The target is a C40 family peptidase from Priestia megaterium.

Target sequence: MDGIVGPATLNALNNASTSTTGSSTVNSSTQETASDIVAYSKKFIGVPYVLGGTSPSGFDCSGFIYYVFKNGGGVTVPRTVATLYQSGKSTSTPNVGDIVFFDITGGPSHAGIYIGNGQFIHAGSSTGVTIASLSNSYWALRYLGSKSVL

Starting minibinder: QTALERLREKFQKLKKLYKKDSDAFRDFLRSFFKDALEILKNGDDDDLFEGDFDFLVAFLKDLADFYDLDGDDKKLMRRFVEQLKKIFKRKR

Structure prediction before any mutation:
């Protein structure tokens, strides 16, 4: 599966940080970015939920994702749950750094960051920033799937 | 009928009408939040919105994200959510 049709375009993107060495089977920069985002996100456990919040003084669910992707990974993602859901690429099972989506109100209306081992970190409306499990009955019932925005 | 009972009825109407008539909801929401904040200022902390906190907050976020509400409307919504947190915290 070689997606390099137009090597000049891909080489231009890679010239900033790495050279192509003939090892095309590893996408280490995406995995490093996801790992950085997840590590950064855990620094905010306990920060309260604030509707419309996008800073460590208080987050809503997509504001938390927006903040940690930008400041922990250098990646700007859409601000709302709906636009995150529309822009993401579905994954069959969640990978670390994927966004996990939930239906609370009749559509994608809550989201968090998958951190591995069936867990995600999110700004919950009643908990603030916390780690929760995809196997928890409340979240499992509402789960819509995972998407990559990286 | 108390002001609190009227507010609970308005909230149940919002839950039923969500996404059915988006134009009408903008005006209704402004009136609703102003009335709700005034009721909550009076310190009424009985079973307002019992069991519905997570739904209500997600619903308000959906409204704030999908409707072109101005900064004053969003400020009213934030104040309402903060008063709800106090009510649901007391029921622990």
């Amino acid at each position: 599966m070689d997606g390099i049709v137009g090597p000049a375009t891909l080489n231009a993107l890679n010239n900033a940080s790495t050279s192509t060495t003939g090892s095309s089977t590893v996408n280490s920069s995406t995995q490093e970015t996801a790992s950085d985002i997840v590590a950064y996100s855990k620094k905010f456990i306990g920060v309260p939920y604030v509707l419309g919040g996008t800073s460590p003084s208080g987050f809503d669910c997509s504001g938390f994702i927006y903040y940690v992707f930008k400041n922990g990974g250098g990646v700007t993602v859409p601000r709302t749950v709906a636009t995150l859901y529309q822009s993401g690429k579905s994954t069959s099972t969640p990978n670390v750094g994927d966004i996990v989506f939930f239906d609370i109100t009749g559509g994608p209306s809550h989201a968090g960051i998958y951190i591995g081992n069936g867990q995600f970190i999110h700004a919950g409306s009643s908990t603030g920033v916390t780690i929760a499990s995809l196997s928890n009955s409340y979240w499992a019932l509402r789960y819509l799937g995972s998407k990559s925005v990286l | 009928q108390t002001a609190l009972e009227r507010l609970r009825e308005k909230f149940q109407k919002l839950k039923k009408l969500y996404k059915k008539d988006s134009d009408a909801f903008r005006d209704f929401l402004r009136s609703f939040f102003k009335d709700a904040l005034e009721i909550l200022k009076n310190g009424d902390d009985d079973d307002l919105f019992e069991g519905d906190f997570d739904f209500l907050v997600a619903f308000l976020k959906d409204l704030a994200d999908f409707y072109d509400l101005d900064g004053d409307d969003k400020k009213l919504m934030r104040r309402f959510v903060e008063q709800l947190k106090k009510i649901f915290k007391r029921k622990r």

All structures and outcomes here are computed predictions, not measurements.

The first candidate, F53R+F55Y, changes binder helix 3, where Phe53 rests on target Ser125 and Ser126, and Phe55 on target Ile104 and Thr105. It scores below the starting design, which remains the template for further replacements. Tyr55 keeps the same neighbours, while Arg53 hydrogen-bonds to Ser126 but leaves Ser125. The new bond may not repay the loss of a flat ring against the serines.

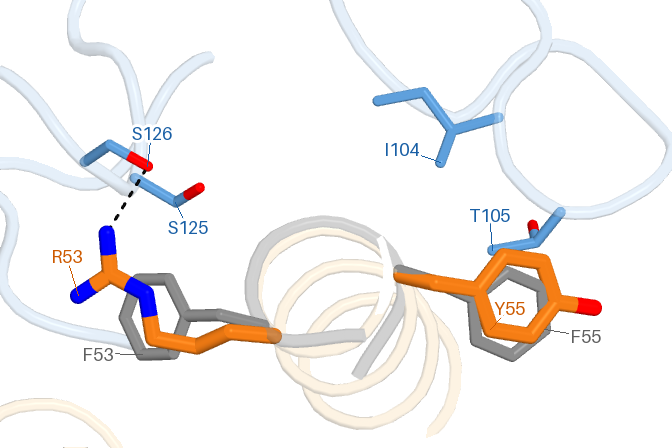
F53R+F55Y beside target Ile104, Thr105, Ser125 and Ser126, with old side chains gray, new ones orange and target residues blue. The close-ups each come from a single predicted structure, whose polar contacts are dashed; some don't hold up in repeat predictions, and the text doesn't count them.

In F59V+K61G, the original Phe59 only grazes target Thr105. Binder Lys61 lies against target Leu51, Asp60 and Cys61, forming a salt bridge with Asp60 and a hydrogen bond with Ser62, although the target's positive Arg79 is nearby. Predicted affinity falls sharply, and the model cannot place the binder reliably. Glycine offers none of lysine's side-chain interactions and destabilizes helices, making it the likelier culprit.

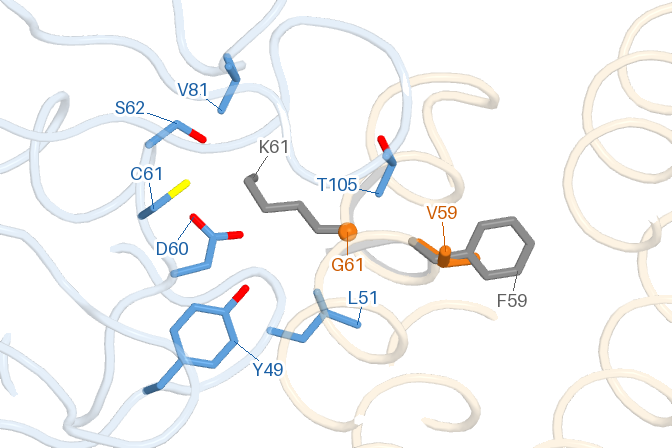
K61G and F59V with target Leu51, Asp60, Cys61, Ser62 and Thr105.

A58I+F59H+D65N+R78Y alters Phe59 again, along with Ala58, which touches target Ile104, and Asp65, which touches target Thr80. On binder helix 4, Arg78 lies against target Leu51 and hydrogen-bonds to its backbone. This candidate scores far below the template and has no dependable pose. Isoleucine may crowd the space alanine fits, but blame cannot be apportioned.

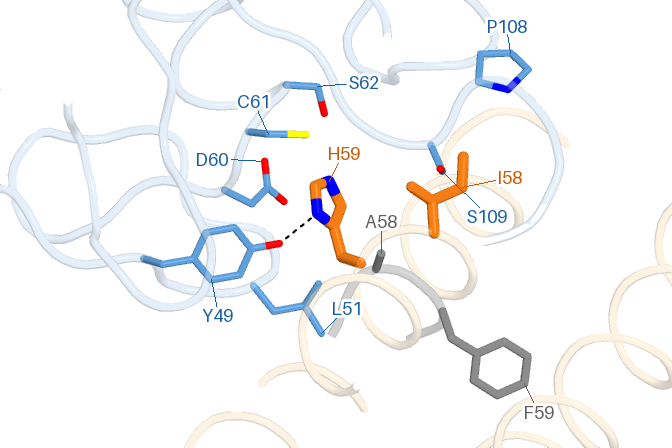
A58I and F59H with target Tyr49, Leu51, Asp60 and Ser109.

A58V+K61R+F66W revisits the binder's contact with target Ile104 and its salt bridge to target Asp60, and changes Phe66, which has no lasting target contact. The combination is predicted to be very harmful, again leaving the placement uncertain. Arginine preserves the charge, but all three side chains grow, so crowding is plausible.

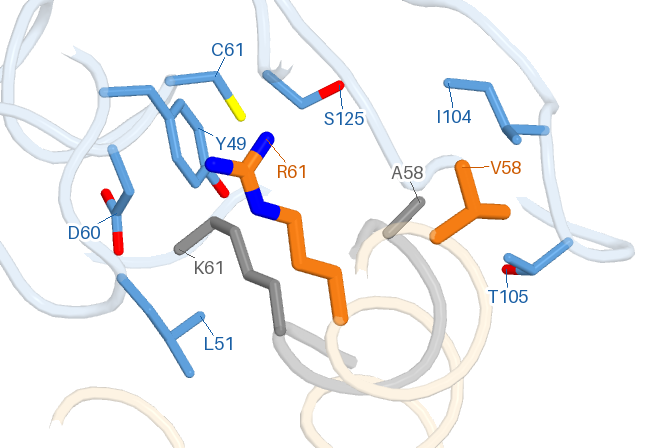
K61R and A58V, laid onto the earlier pose, with target Leu51, Asp60, Ile104 and Thr105.

Q1M+G51N+A64Y replaces the binder's first residue and two on helix 3, none in steady contact with the target. It is more likely to bind, by the model, and becomes the template. Tyr64 now covers target Leu51 and Gly52, while binder Lys61 loses contact with target Cys61. Only the tyrosine among the new residues reaches the target, so added nonpolar contact is a reasonable, though unisolated, explanation.

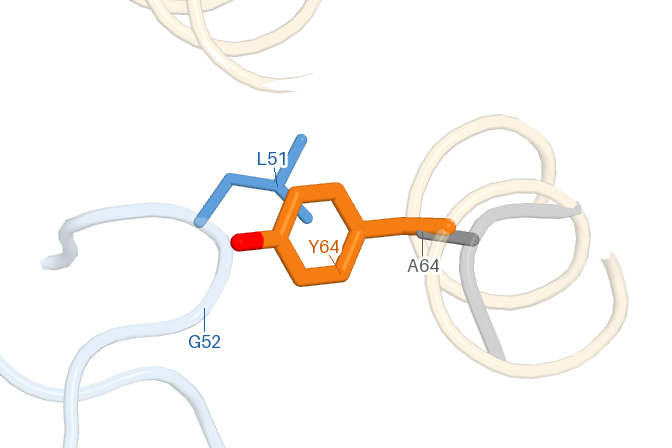
A64Y with target Leu51 and Gly52.

Q83E+R92Q changes binder Gln83 on helix 4 and the terminal Arg92, both clear of the target. Predicted affinity rises, and both replacements are kept. Neither new residue makes steady contact, but binder Glu50 gains a hydrogen bond to target Ser126, Asn51 meets target Tyr138, and Arg78 settles against target Leu51. Any effect seems indirect, perhaps through the binder's more negative charge.

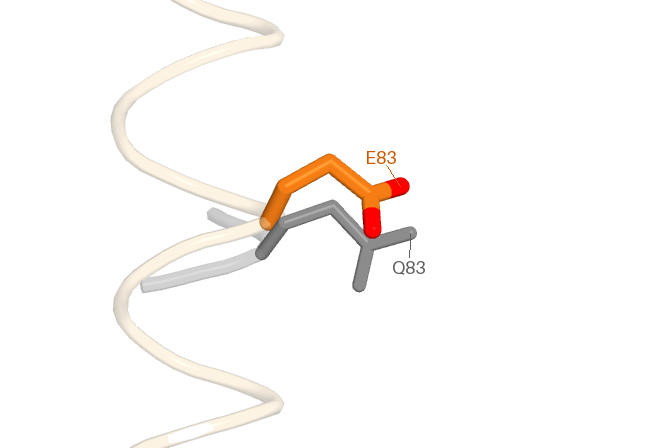
Q83E, with no target residue near enough to draw.

F59L+K61Y replaces Phe59, now resting on target Thr105, and the lysine paired with target Asp60. The candidate is far inferior by the score. Leu59 scarcely reaches Thr105. Tyr61 fills the lysine's site and hydrogen-bonds to target Ser62 and the backbone of target Val81, but cannot form the salt bridge. Extra contact apparently does not substitute for the charge pair, although Leu59 may contribute.

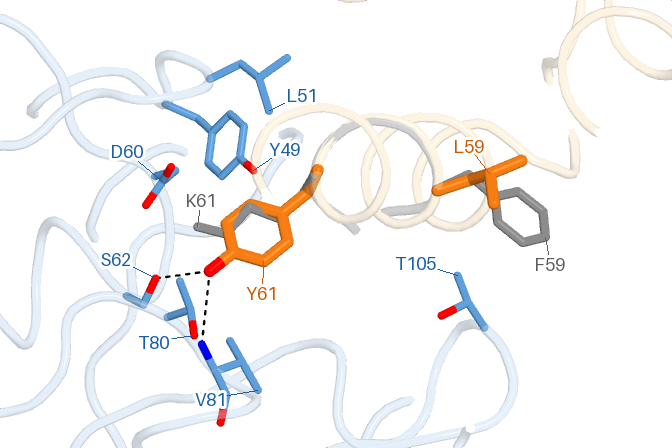
K61Y and F59L with target Leu51, Asp60, Ser62, Val81 and Thr105.

F11Y+D65L changes Phe11 on binder helix 1, which lacks steady target contact, and Asp65, which lies against target Thr80 and near the like-charged Asp60. The model finds this candidate much less likely to bind and gives no trustworthy pose. Removing a repulsion might seem attractive, but leucine may suit these polar surroundings poorly, or the tyrosine hydroxyl may disturb the binder's fold.

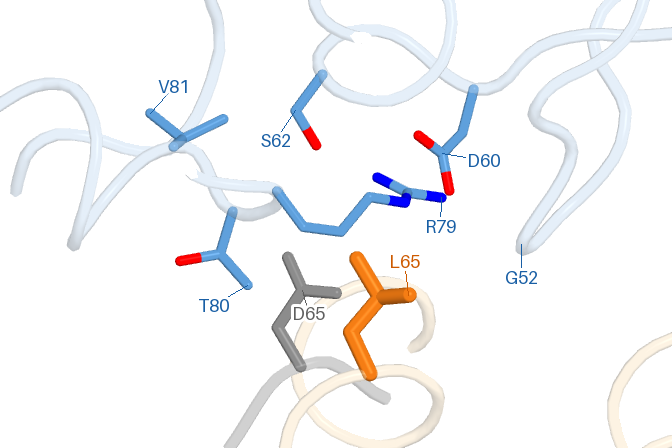
D65L with target Asp60, Arg79 and Thr80.

M77Q+F88L acts on binder helix 4, where Met77 brushes target Leu51 and Phe88 rests on target Ser126. Predicted affinity drops steeply. Both new residues keep those contacts, though binder Arg78 loses its contact with Leu51. So small a difference hardly explains the result; poorer packing within the binder is one possibility.

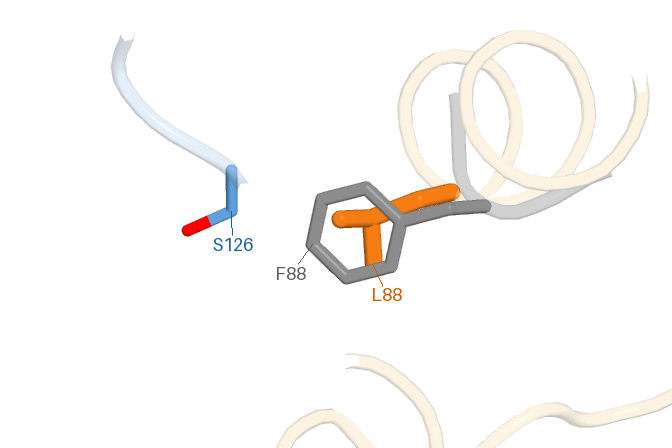
F88L with target Ser126.

Q12K+D46G+E50R+F55D combines two positions away from the target with Glu50, hydrogen-bonded to target Ser126, and Phe55, lying on target Ile104 and Thr105. The set is predicted to be helpful and enters the template. Arg50 keeps the bond and also lies against Ser126. Asp55 leaves Thr105, stays on Ile104 and hydrogen-bonds to target Tyr138, while binder Asp54 gains bonds to the side chain and backbone of Ser126. This richer polar network probably helps, and position 55 evidently need not be aromatic.

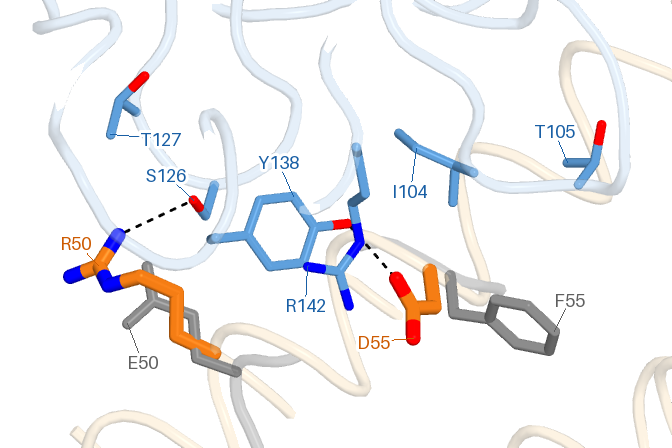
F55D and E50R with target Ile104, Thr105, Ser126, Tyr138 and Arg142.

L56I+F59M changes Leu56, which has no steady target contact, and Phe59, which touches target Thr105. It scores above the template and takes its place. Ile56 stays off the interface and Met59 retains Thr105. Flexible methionine may fit more comfortably, but the contacts do not show why the pair helps.

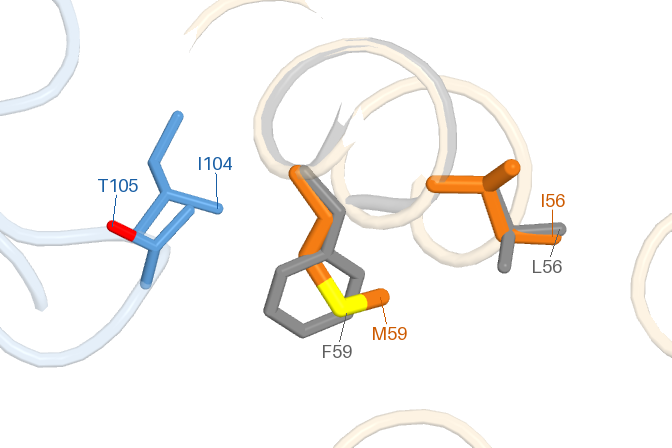
F59M and L56I with target Ile104 and Thr105.

In D62V+K85Q, the outgoing Asp62 touches and hydrogen-bonds to target Thr105, and Lys85 bonds to the backbone of target Tyr49. The pair is predicted to be harmless but brings no gain, so the template stands. Val62 trades Thr105 for contact with target Ser109, and Gln85 preserves the backbone bond. A neutral donor appears sufficient there, and the Thr105 bond looks dispensable.

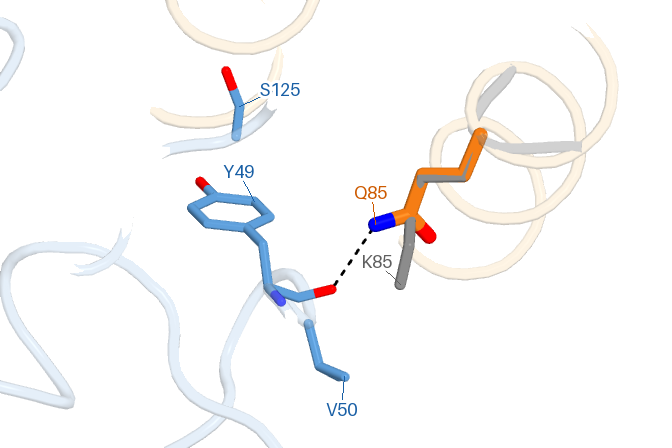
K85Q with target Tyr49, Val50 and Ser125.

L7A+K20T+I39A shortens side chains on binder helices 1 and 2 that have no steady target contact. The candidate scores far below the template. The pose shifts: binder Arg8 loses its bond to the backbone of target Ile104, Phe11 leaves target Thr105, and Arg50 no longer lies against target Ser126. Trimming leucine and isoleucine probably weakens the core that positions the helices.

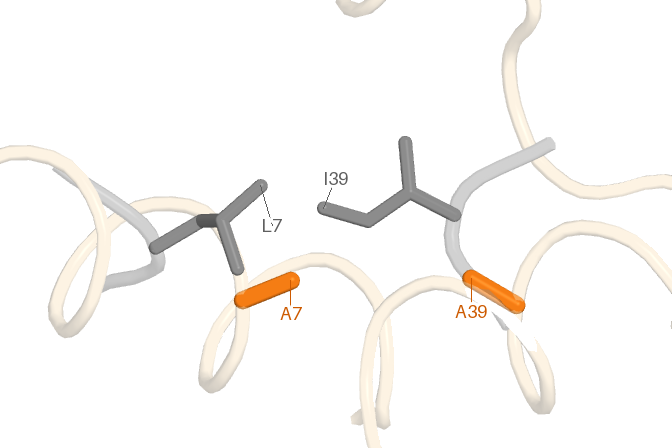
L7A and I39A, with the old binder laid onto the new pose and no target residue near enough to draw.

F11M+D65Y+V81Y+E82D alters binder Phe11 on target Thr105, Asp65 beside target Thr80 and Asp60, binder Val81 on target Leu51, and Glu82, which skims target Tyr49 and Val50. Predicted affinity falls a long way. Tyr65 hydrogen-bonds to target Asp60 and Arg79, and Tyr81 spreads over target Tyr49, Val50 and Leu51, bonding to the Tyr49 backbone. Met11 and Asp82 largely withdraw. Binder Lys61 turns to the backbone of target Ser109, losing both Asp60's salt bridge and Ser62's hydrogen bond. Its displacement, perhaps by Tyr65, plausibly outweighs the gains.

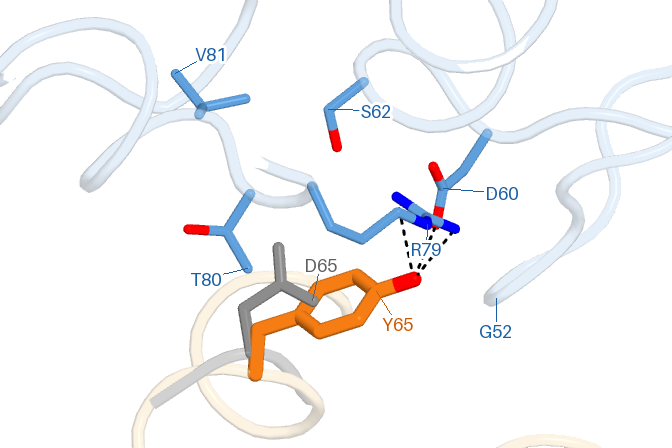
D65Y with target Asp60, Ser62, Arg79 and Thr80.

D54L+A58Q+V81F replaces Asp54, which hydrogen-bonds to target Ser125 and Ser126 and touches Tyr138, together with Ala58 on target Ile104 and binder Val81 on target Leu51. By the score, it is greatly inferior. Leu54 keeps only Tyr138. Gln58 extends to target Thr105, Ser109 and His110, and Phe81 adds target Tyr49, but binder Lys85 loses its backbone bond. Leaving the serines without their partner is a likely cost.

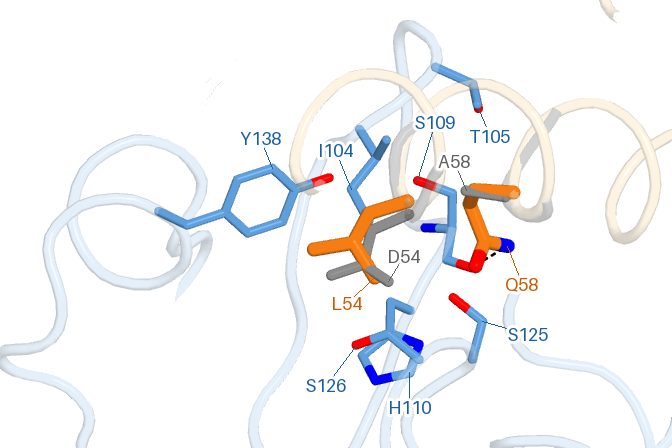
A58Q and D54L with target Ile104, Ser109, His110, Ser125, Ser126 and Tyr138.

F53T+A58H changes the binder's ring on target Ser125 and Ser126 and its alanine on target Ile104. The model rates it far less likely to bind. Thr53 no longer reaches the target, while His58 keeps Ile104 and hydrogen-bonds to target His110. As with Arg53, losing the ring may be costly, and histidine may also be too bulky.

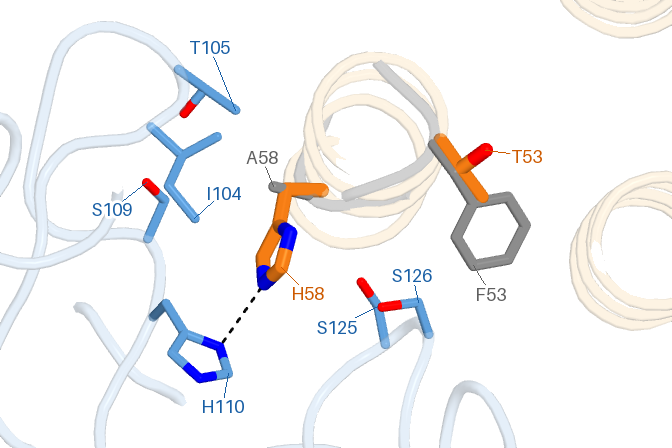
A58H and F53T with target Ile104, His110, Ser125 and Ser126.

E9R+F33Y+D47K changes one residue on each of binder helices 1, 2 and 3, none steadily touching the target. Predicted affinity is essentially unchanged, and the template is retained. The new residues also stay off the interface, which may explain why two charge reversals are tolerated.

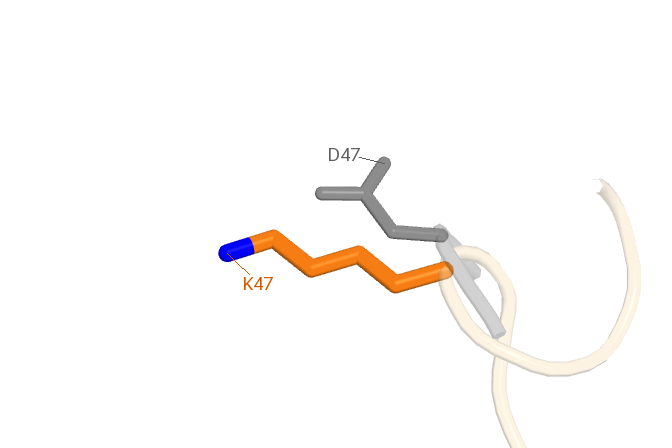
D47K, with no target residue near enough to draw.

The best design therefore carries Q1M+Q12K+D46G+E50R+G51N+F55D+L56I+F59M+A64Y+Q83E+R92Q. It scores far above the start, and its interface is predicted with confidence.

Final sequence: MTALERLREKFKKLKKLYKKDSDAFRDFLRSFFKDALEILKNGDDGDLFRNDFDDIVAMLKDLYDFYDLDGDDKKLMRRFVEELKKIFKRKQ

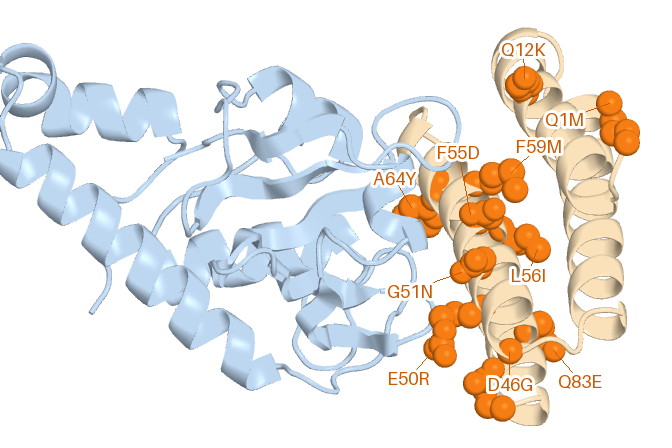
The final complex, with the target pale blue, the binder pale orange and side chains differing from the start as orange spheres.

The predictions favor an interface carried by binder helix 3 and supported by helices 1 and 4, although replacements always came in groups, so individual preferences remain inferences. They favor lysine at 61 for target Asp60 and Ser62, aspartate at 54 for target Ser125 and Ser126, and phenylalanine at 53 against those serines. Arg50 and Asp55 extend this polar network to Ser126 and Tyr138 on the target. Small Ala58 suits target Ile104, Met59 and Phe11 suit target Thr105, and Tyr64 and binder Val81 cover target Leu51. Position 85 appears to need only a donor for the target's Tyr49 backbone, while position 62 is permissive.

The predictions discourage displacing Lys61, enlarging positions 58 or 81, and trimming the binder's hydrophobic support. Every candidate replacing Asp65 also fares badly, despite that residue's proximity to a like charge. Added contacts appear worthwhile chiefly when they leave the existing salt bridge and serine hydrogen bonds intact.